Scientist: The target is DUF4031 domain-containing protein.

Its sequence: MIYVDVLMDHGWKMRGHRVKNCHMFCDGDLEELHLFAESIGMKRSWFQNKRVPHYDLREVRRNDAVLKGAKELTRKEAVAIWKKLYPKVK

The starting minibinder: MEEKRKEFKKFLKKAEEKGAEAYVEELENGYAAIILRFSEETKDLLQLAYELADWLEDEFDADVHIIIDEEDKLYAIIIDKEYAEELLN

A model of the two together, with the target as the first chain:
Amino acid sequence: MIYVDVLMDHGWKMRGHRVKNCHMFCDGDLEELHLFAESIGMKRSWFQNKRVPHYDLREVRRNDAVLKGAKELTRKEAVAIWKKLYPKVK
Amino acid sequence: MEEKRKEFKKFLKKAEEKGAEAYVEELENGYAAIILRFSEETKDLLQLAYELADWLEDEFDADVHIIIDEEDKLYAIIIDKEYAEELLN
């Protein structure tokens, strides 16, 4: 399953417009995530292989992801999945 | 504290060695942006931006966001304003 969480506003502006972003991640194979990301126009190089492997999406890409079947999560739901899938790693 | 500032300055110097202009800008909502502005995007510079973000997450135990702006040719690494102040002061 591909997930997207809540758009966050950090105060950054691009060409006079406020930019919001969210995380896109999965609970399955990362290759599934990469193929999904490519299908909505993301570049593979934008993948962040951190403790929670993910892509950062802006609003337009998030809308595309939802239209293609990504599941929308509240922040609480996203944190619960993160803790289950990616326990704290040192 | 001085160790963090030294390491942060090393990241900015590395970015400048790769052809970027590096600086910090205060944002609204209690955030700041570390900006890496470039004339030509390179894999090395993007990798450095990710390394800097990862280092910041570890140093401050914080969630750090990267905005890639291909049109304006910059990366903006978003952190809490108070953390930026620690790195600059």

All structures and binding outcomes here are computed predictions, not measurements.

Should the binder replacements L12M and E71V be avoided?

Colleague: Not necessarily; predicted binding is about the same. The starting design has no reliable placement on the target. In the mutant, binder V71 rests against target R15, while binder M12 finds no lasting partner. The start remains the incumbent, our best design so far.

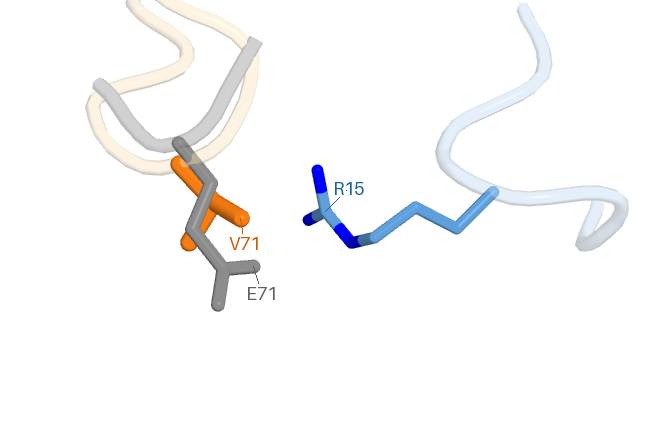
Binder replacement E71V near target R15, with the old side chain gray, the new one orange and the target blue. Only one of the repeated predictions is pictured each time, with dashes for its possible hydrogen bonds; the text follows the consensus of the predictions, so the two can differ.

Scientist: How do L27T, D63E and H65N alter the interaction?

Colleague: They leave the predicted interaction essentially unaltered and are not kept. Neither version docks convincingly, so there are no contacts to compare.

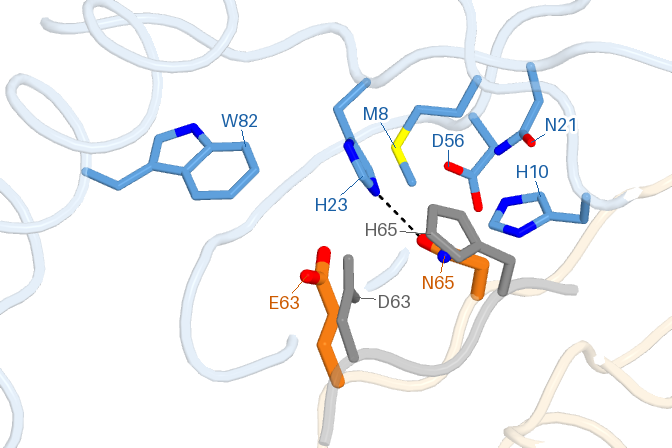
H65N and D63E with target H10, N21 and H23.

Scientist: Does the binder bind better with I68E and E71D?

Colleague: No, it is predicted to bind worse. Putting a charge at a hydrophobic position in its third strand may be costly, but without a dependable complex that is conjecture.

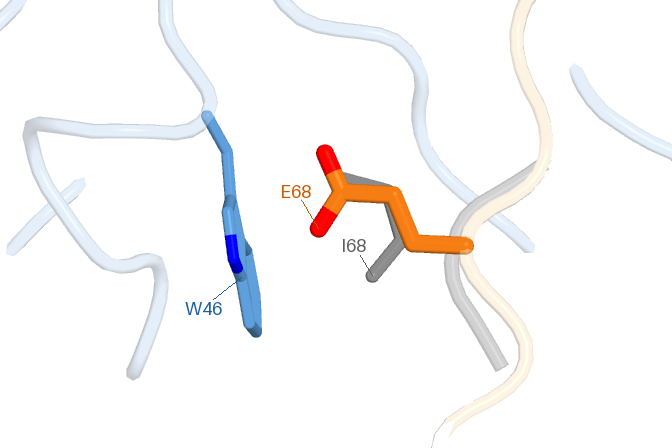
I68E beside target W46.

Scientist: Should we avoid E57D with L74I?

Colleague: Not necessarily; the pair is computed to be neutral, so the incumbent stays. Both replacements preserve side-chain character, and the binding geometry remains unresolved.

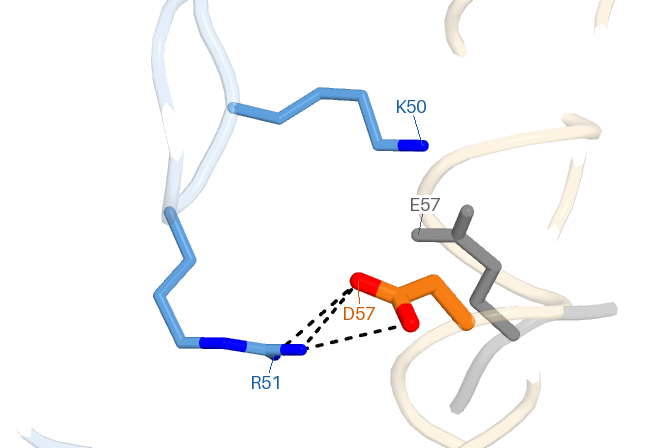
E57D with target K50 and R51.

Scientist: What do N29E and Y31I do to the interaction?

Colleague: They diminish it in the prediction. A binder loop gains a negative charge and the second strand loses an aromatic ring, but no trustworthy contacts explain the drop.

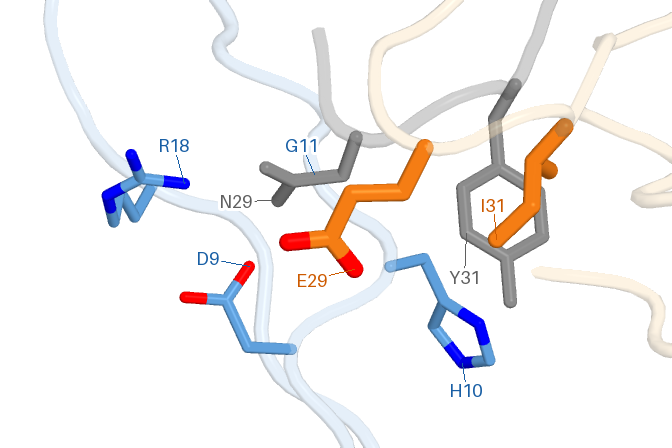
N29E and Y31I near target D9, H10, G11 and R18.

Scientist: Is binding better with Y31P and I67L?

Colleague: No, it is expected to be worse. Proline lacks the backbone NH used in strand pairing, so it might disturb the binder's sheet, though its effect is not isolated.

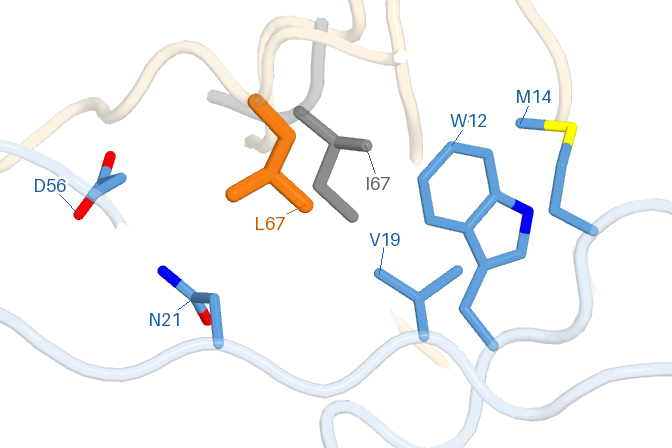
I67L with target W12, N21 and D56.

Scientist: Are E57D and D63A a pair to avoid?

Colleague: Not necessarily; modelled binding hardly moves, and neither is kept. Shortening one acid and removing another still leaves the binder's placement uncertain.

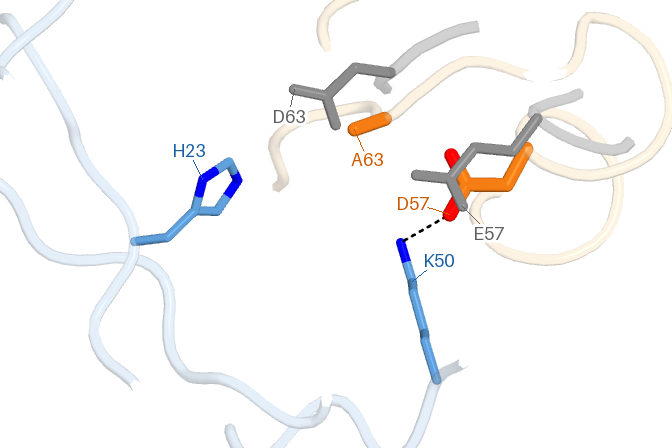
E57D and D63A with target H23 and K50.

Scientist: How does the interaction respond to E28L, Y50L and D69E?

Colleague: It is predicted to stay much the same. The new leucines and longer acid produce no clear binding mode, and the start remains the incumbent.

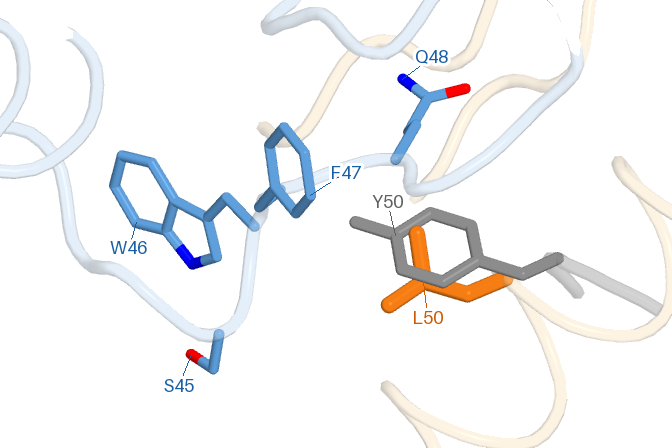
Y50L beside target S45, W46, F47 and Q48.

Scientist: Does a mutant with I66N, D69E and L74I bind better?

Colleague: No, about the same by prediction, so it is set aside. All three sit in binder strands, but the docking is too uncertain to interpret.

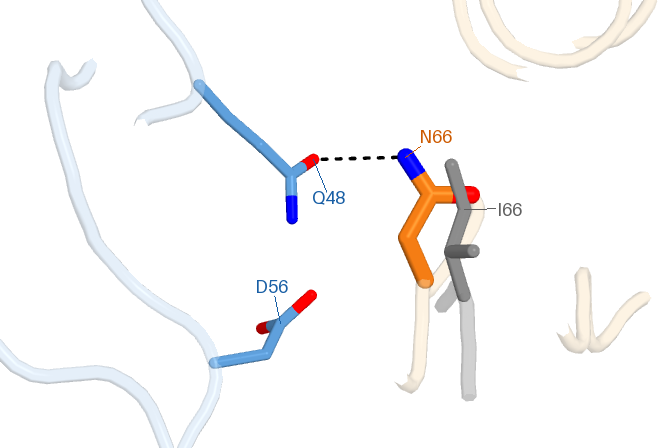
I66N with target Q48 and D56.

Scientist: Should A33N with V64W be avoided?

Colleague: Yes, predicted binding drops. A polar group in the second strand or a bulky ring in the loop might strain the binder's fold; there are no reliable contacts to settle it.

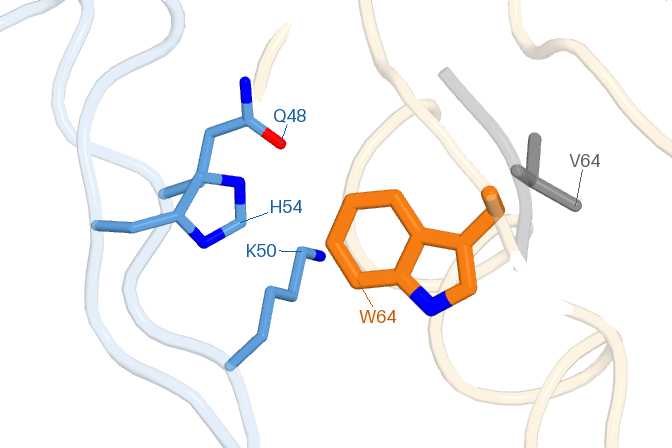
V64W near target Q48, K50 and H54.

Scientist: Tell me how L27T, N29K and Y50K alter the interaction.

Colleague: The predicted interaction is enhanced, and this mutant becomes the incumbent. It now has a defined place on the target. Binder T27, in the first strand, hydrogen-bonds to the backbone of target H10 and lies against G11 and W12. Binder loop residue K29 forms a salt bridge with target D9, although the target's positive R18 is close. From the second helix, binder K50 hydrogen-bonds to the backbone of target S45 and F47.

These polar anchors plausibly hold the binder at separate patches, but no single replacement can take the credit.

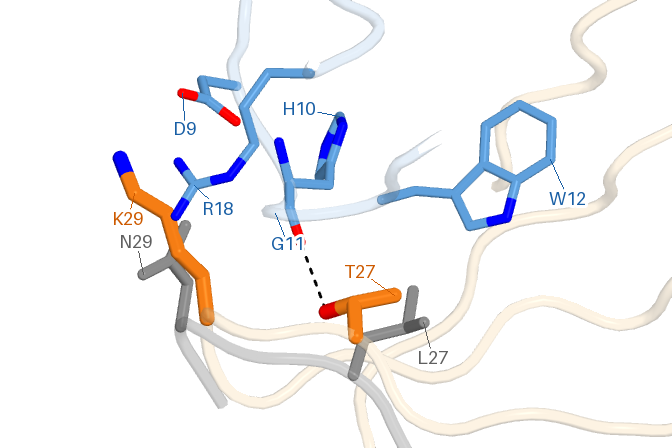
N29K and L27T with target D9, H10, G11, W12 and R18.

Scientist: Does that incumbent bind better with A33V and I66L?

Colleague: Yes, predicted binding improves, and both strand replacements are kept. Binder position 33 still meets target W12, where valine may fill more space. Binder L66 retains the contact with target Q48 and adds a hydrogen bond from its backbone to target D56. Elsewhere, binder H65 gains a hydrogen bond to target H10, while binder E28 loses its hold on target G11 and K13.

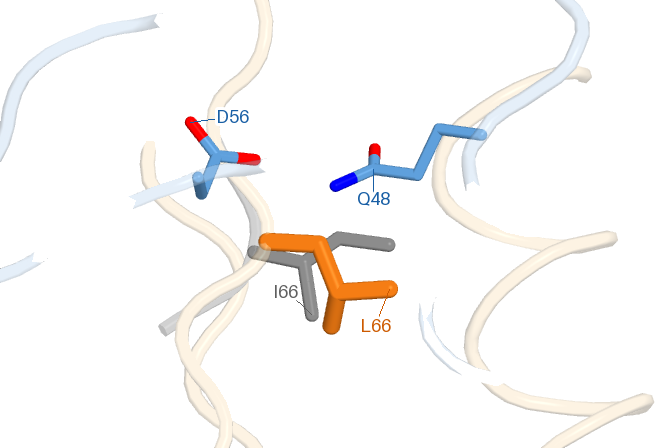
I66L with target Q48 and D56.

Scientist: Should we steer clear of A53S and D54S?

Colleague: No, they boost computed binding and are carried forward. In the binder's second helix, A53 only grazed target K50, whereas S53 hydrogen-bonds to it. Binder position 54 loosens its contact with that lysine, so the new hydroxyl bond may outweigh the lost packing.

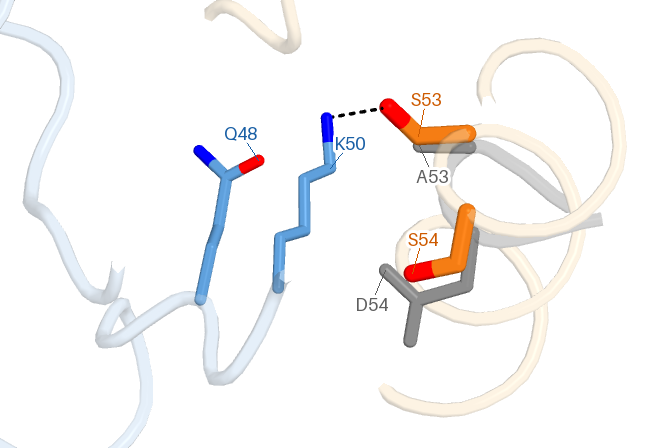
A53S and D54S near target Q48 and K50.

Scientist: What effect do D61L and D63A have?

Colleague: The predicted interaction is greatly diminished, so the incumbent stays. Binder D61 had a salt bridge with target K88, and binder D63 brushed target M8 and H23. Neither new residue holds a contact, suggesting that this loop needs acidic character to engage the basic target.

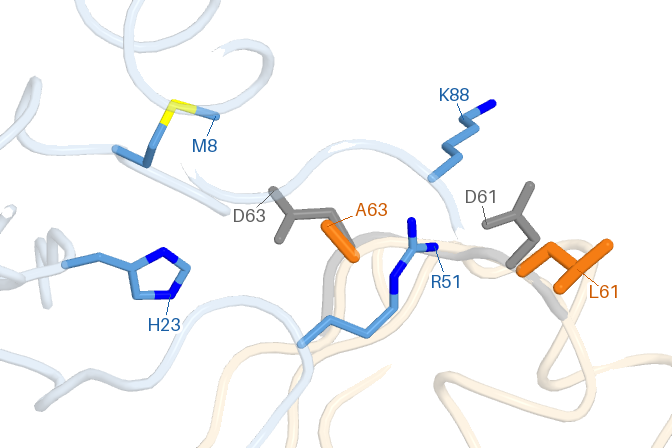
D61L and D63A with target M8, H23, R51 and K88.

Scientist: Is binding better with S53A, S54A and D69Q?

Colleague: No, it is modelled as about the same, and they are not kept. Binder A53 cannot make serine's hydrogen bond to target K50, but binder A54 nestles against that lysine. At binder position 69, a salt bridge to target R58 becomes a hydrogen bond, while binder E71 picks up the bridge. The losses and gains may cancel.

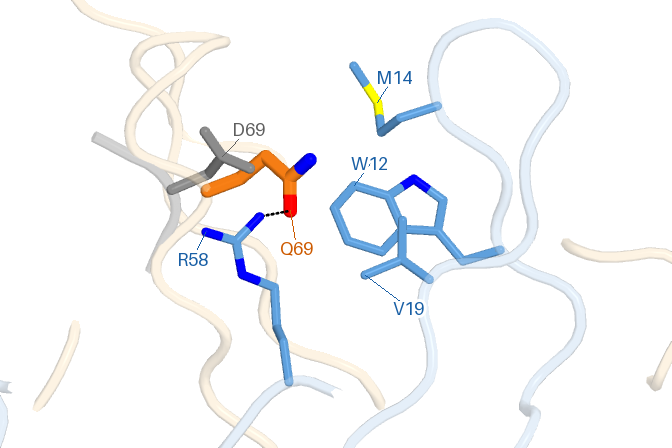
D69Q with target W12, M14 and R58.

Scientist: Should D63E and H65N be avoided on this incumbent?

Colleague: No, they raise predicted binding and join it. The longer binder E63 reaches a salt bridge with target R75. Binder N65 keeps histidine's hydrogen bonds to target N21 and H23, though it gives up packing and the bond to H10. Binder L66 also loses its bond to target D56.

Both replacements were in a neutral mutant earlier, so their value probably depends on the binder already being positioned.

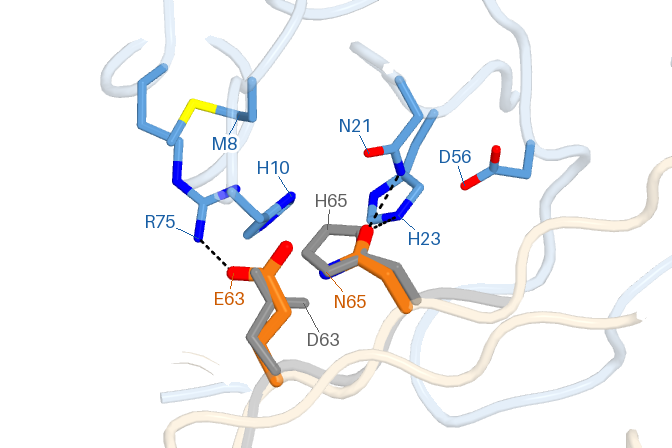
H65N and D63E with target N21, H23 and R75.

Scientist: How do K29R and I35K change the interaction?

Colleague: They leave it about level in the prediction and are dropped. Binder R29 bridges to target D9 as lysine did, with target R18 still close. Binder K35 leans on target W12 as isoleucine did, presumably through its hydrocarbon stem. Extra contacts elsewhere bring no evident benefit.

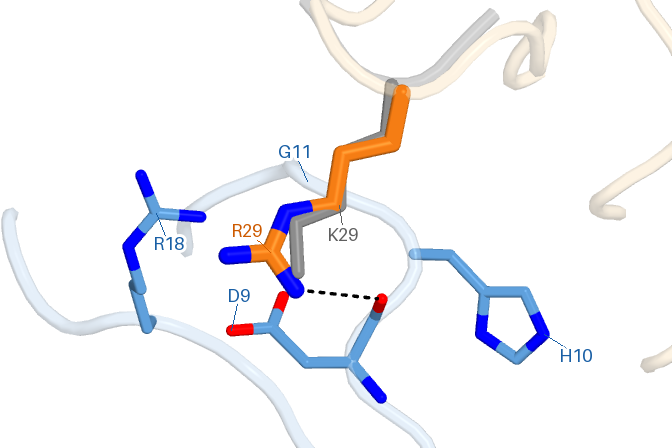
K29R beside target D9, H10, G11 and R18.

Scientist: Does the binder do better with E26F, I35V and L52F?

Colleague: Yes, it is predicted to bind better, making this the incumbent. Binder V35 still touches target W12, and binder positions 26 and 52 have no persistent target contact before or after. Binder D61 gains a salt bridge with target K90, while binder D69 loses contact with target M14. The replaced residues' own contacts don't explain the gain, which may be indirect.

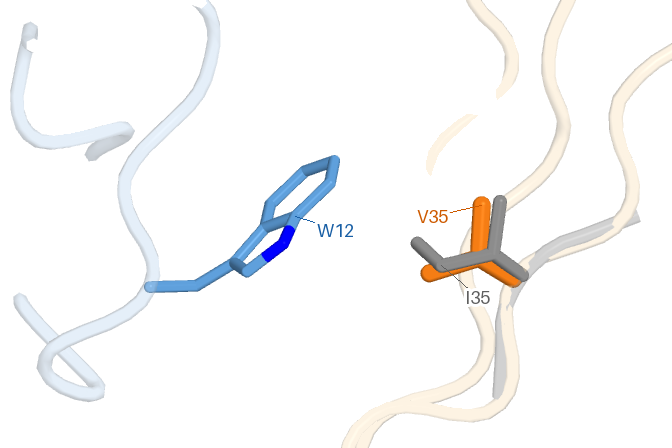
I35V beside target W12.

Scientist: Should S53N with L74G be avoided?

Colleague: Yes, predicted binding drops sharply, and the incumbent stays. Binder N53 preserves the hydrogen bond to target K50. In the binder's fourth strand, however, L74 covered target W12 and M14, which glycine cannot do. Binder T27 also loses contact with W12, and new contacts elsewhere do not compensate. Lost hydrophobic packing or a loosened strand seems the likeliest cause, though the replacements are not separated.

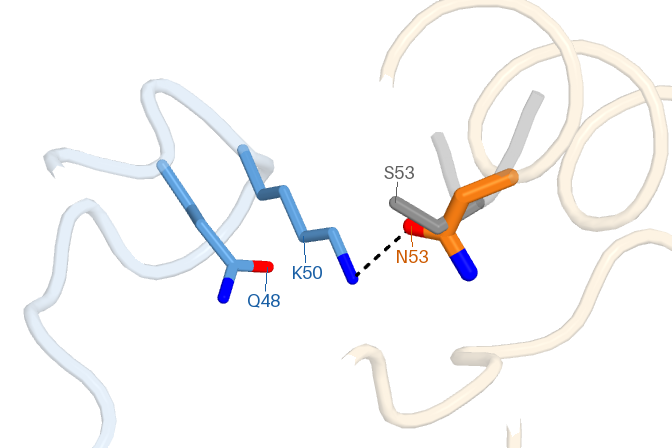
S53N near target Q48 and K50.

Scientist: Which design is best overall?

Colleague: The incumbent carrying E26F, L27T, N29K, A33V, I35V, Y50K, L52F, A53S, D54S, D63E, H65N and I66L. It is predicted to bind far better than the start, with a confidently modelled interface.

Its sequence: MEEKRKEFKKFLKKAEEKGAEAYVEFTEKGYAVIVLRFSEETKDLLQLAKEFSSWLEDEFDAEVNLIIDEEDKLYAIIIDKEYAEELLN

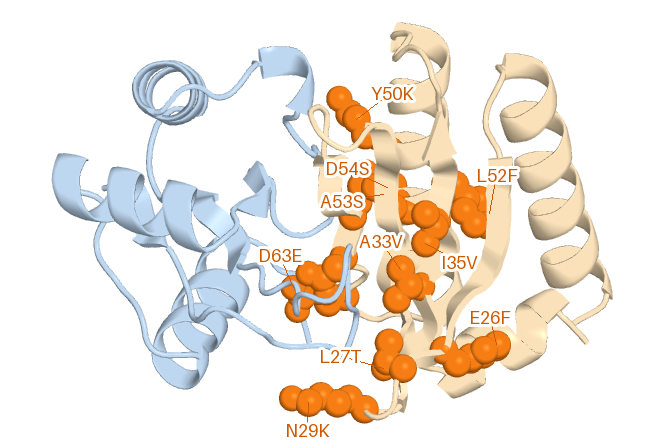
The final complex, with the target pale blue, the binder pale orange and side chains that differ from the start as orange spheres.

Scientist: What does this target want from a binder?

Colleague: The predictions favor hydrophobic cover around target W12, supplied by binder V33, V35, I67, L74 and A76, with L74 also reaching target M14. They favor acids facing the target's basic residues: binder E57 with target K50, D61 with target R51 and K90, E63 with target R75, and D69 with target R58.

Polar anchors complete the modelled interface. Binder T27 and K50 hydrogen-bond to the target backbone, a positive residue at binder position 29 pairs with target D9, binder S53 bonds to target K50, and binder N65 bonds to target N21 and H23.

Because the replacements come in groups, these individual preferences are inferences. The predictions argue most strongly against combinations that strip the acids from binder positions 61 and 63 or remove the hydrophobic side chain at 74.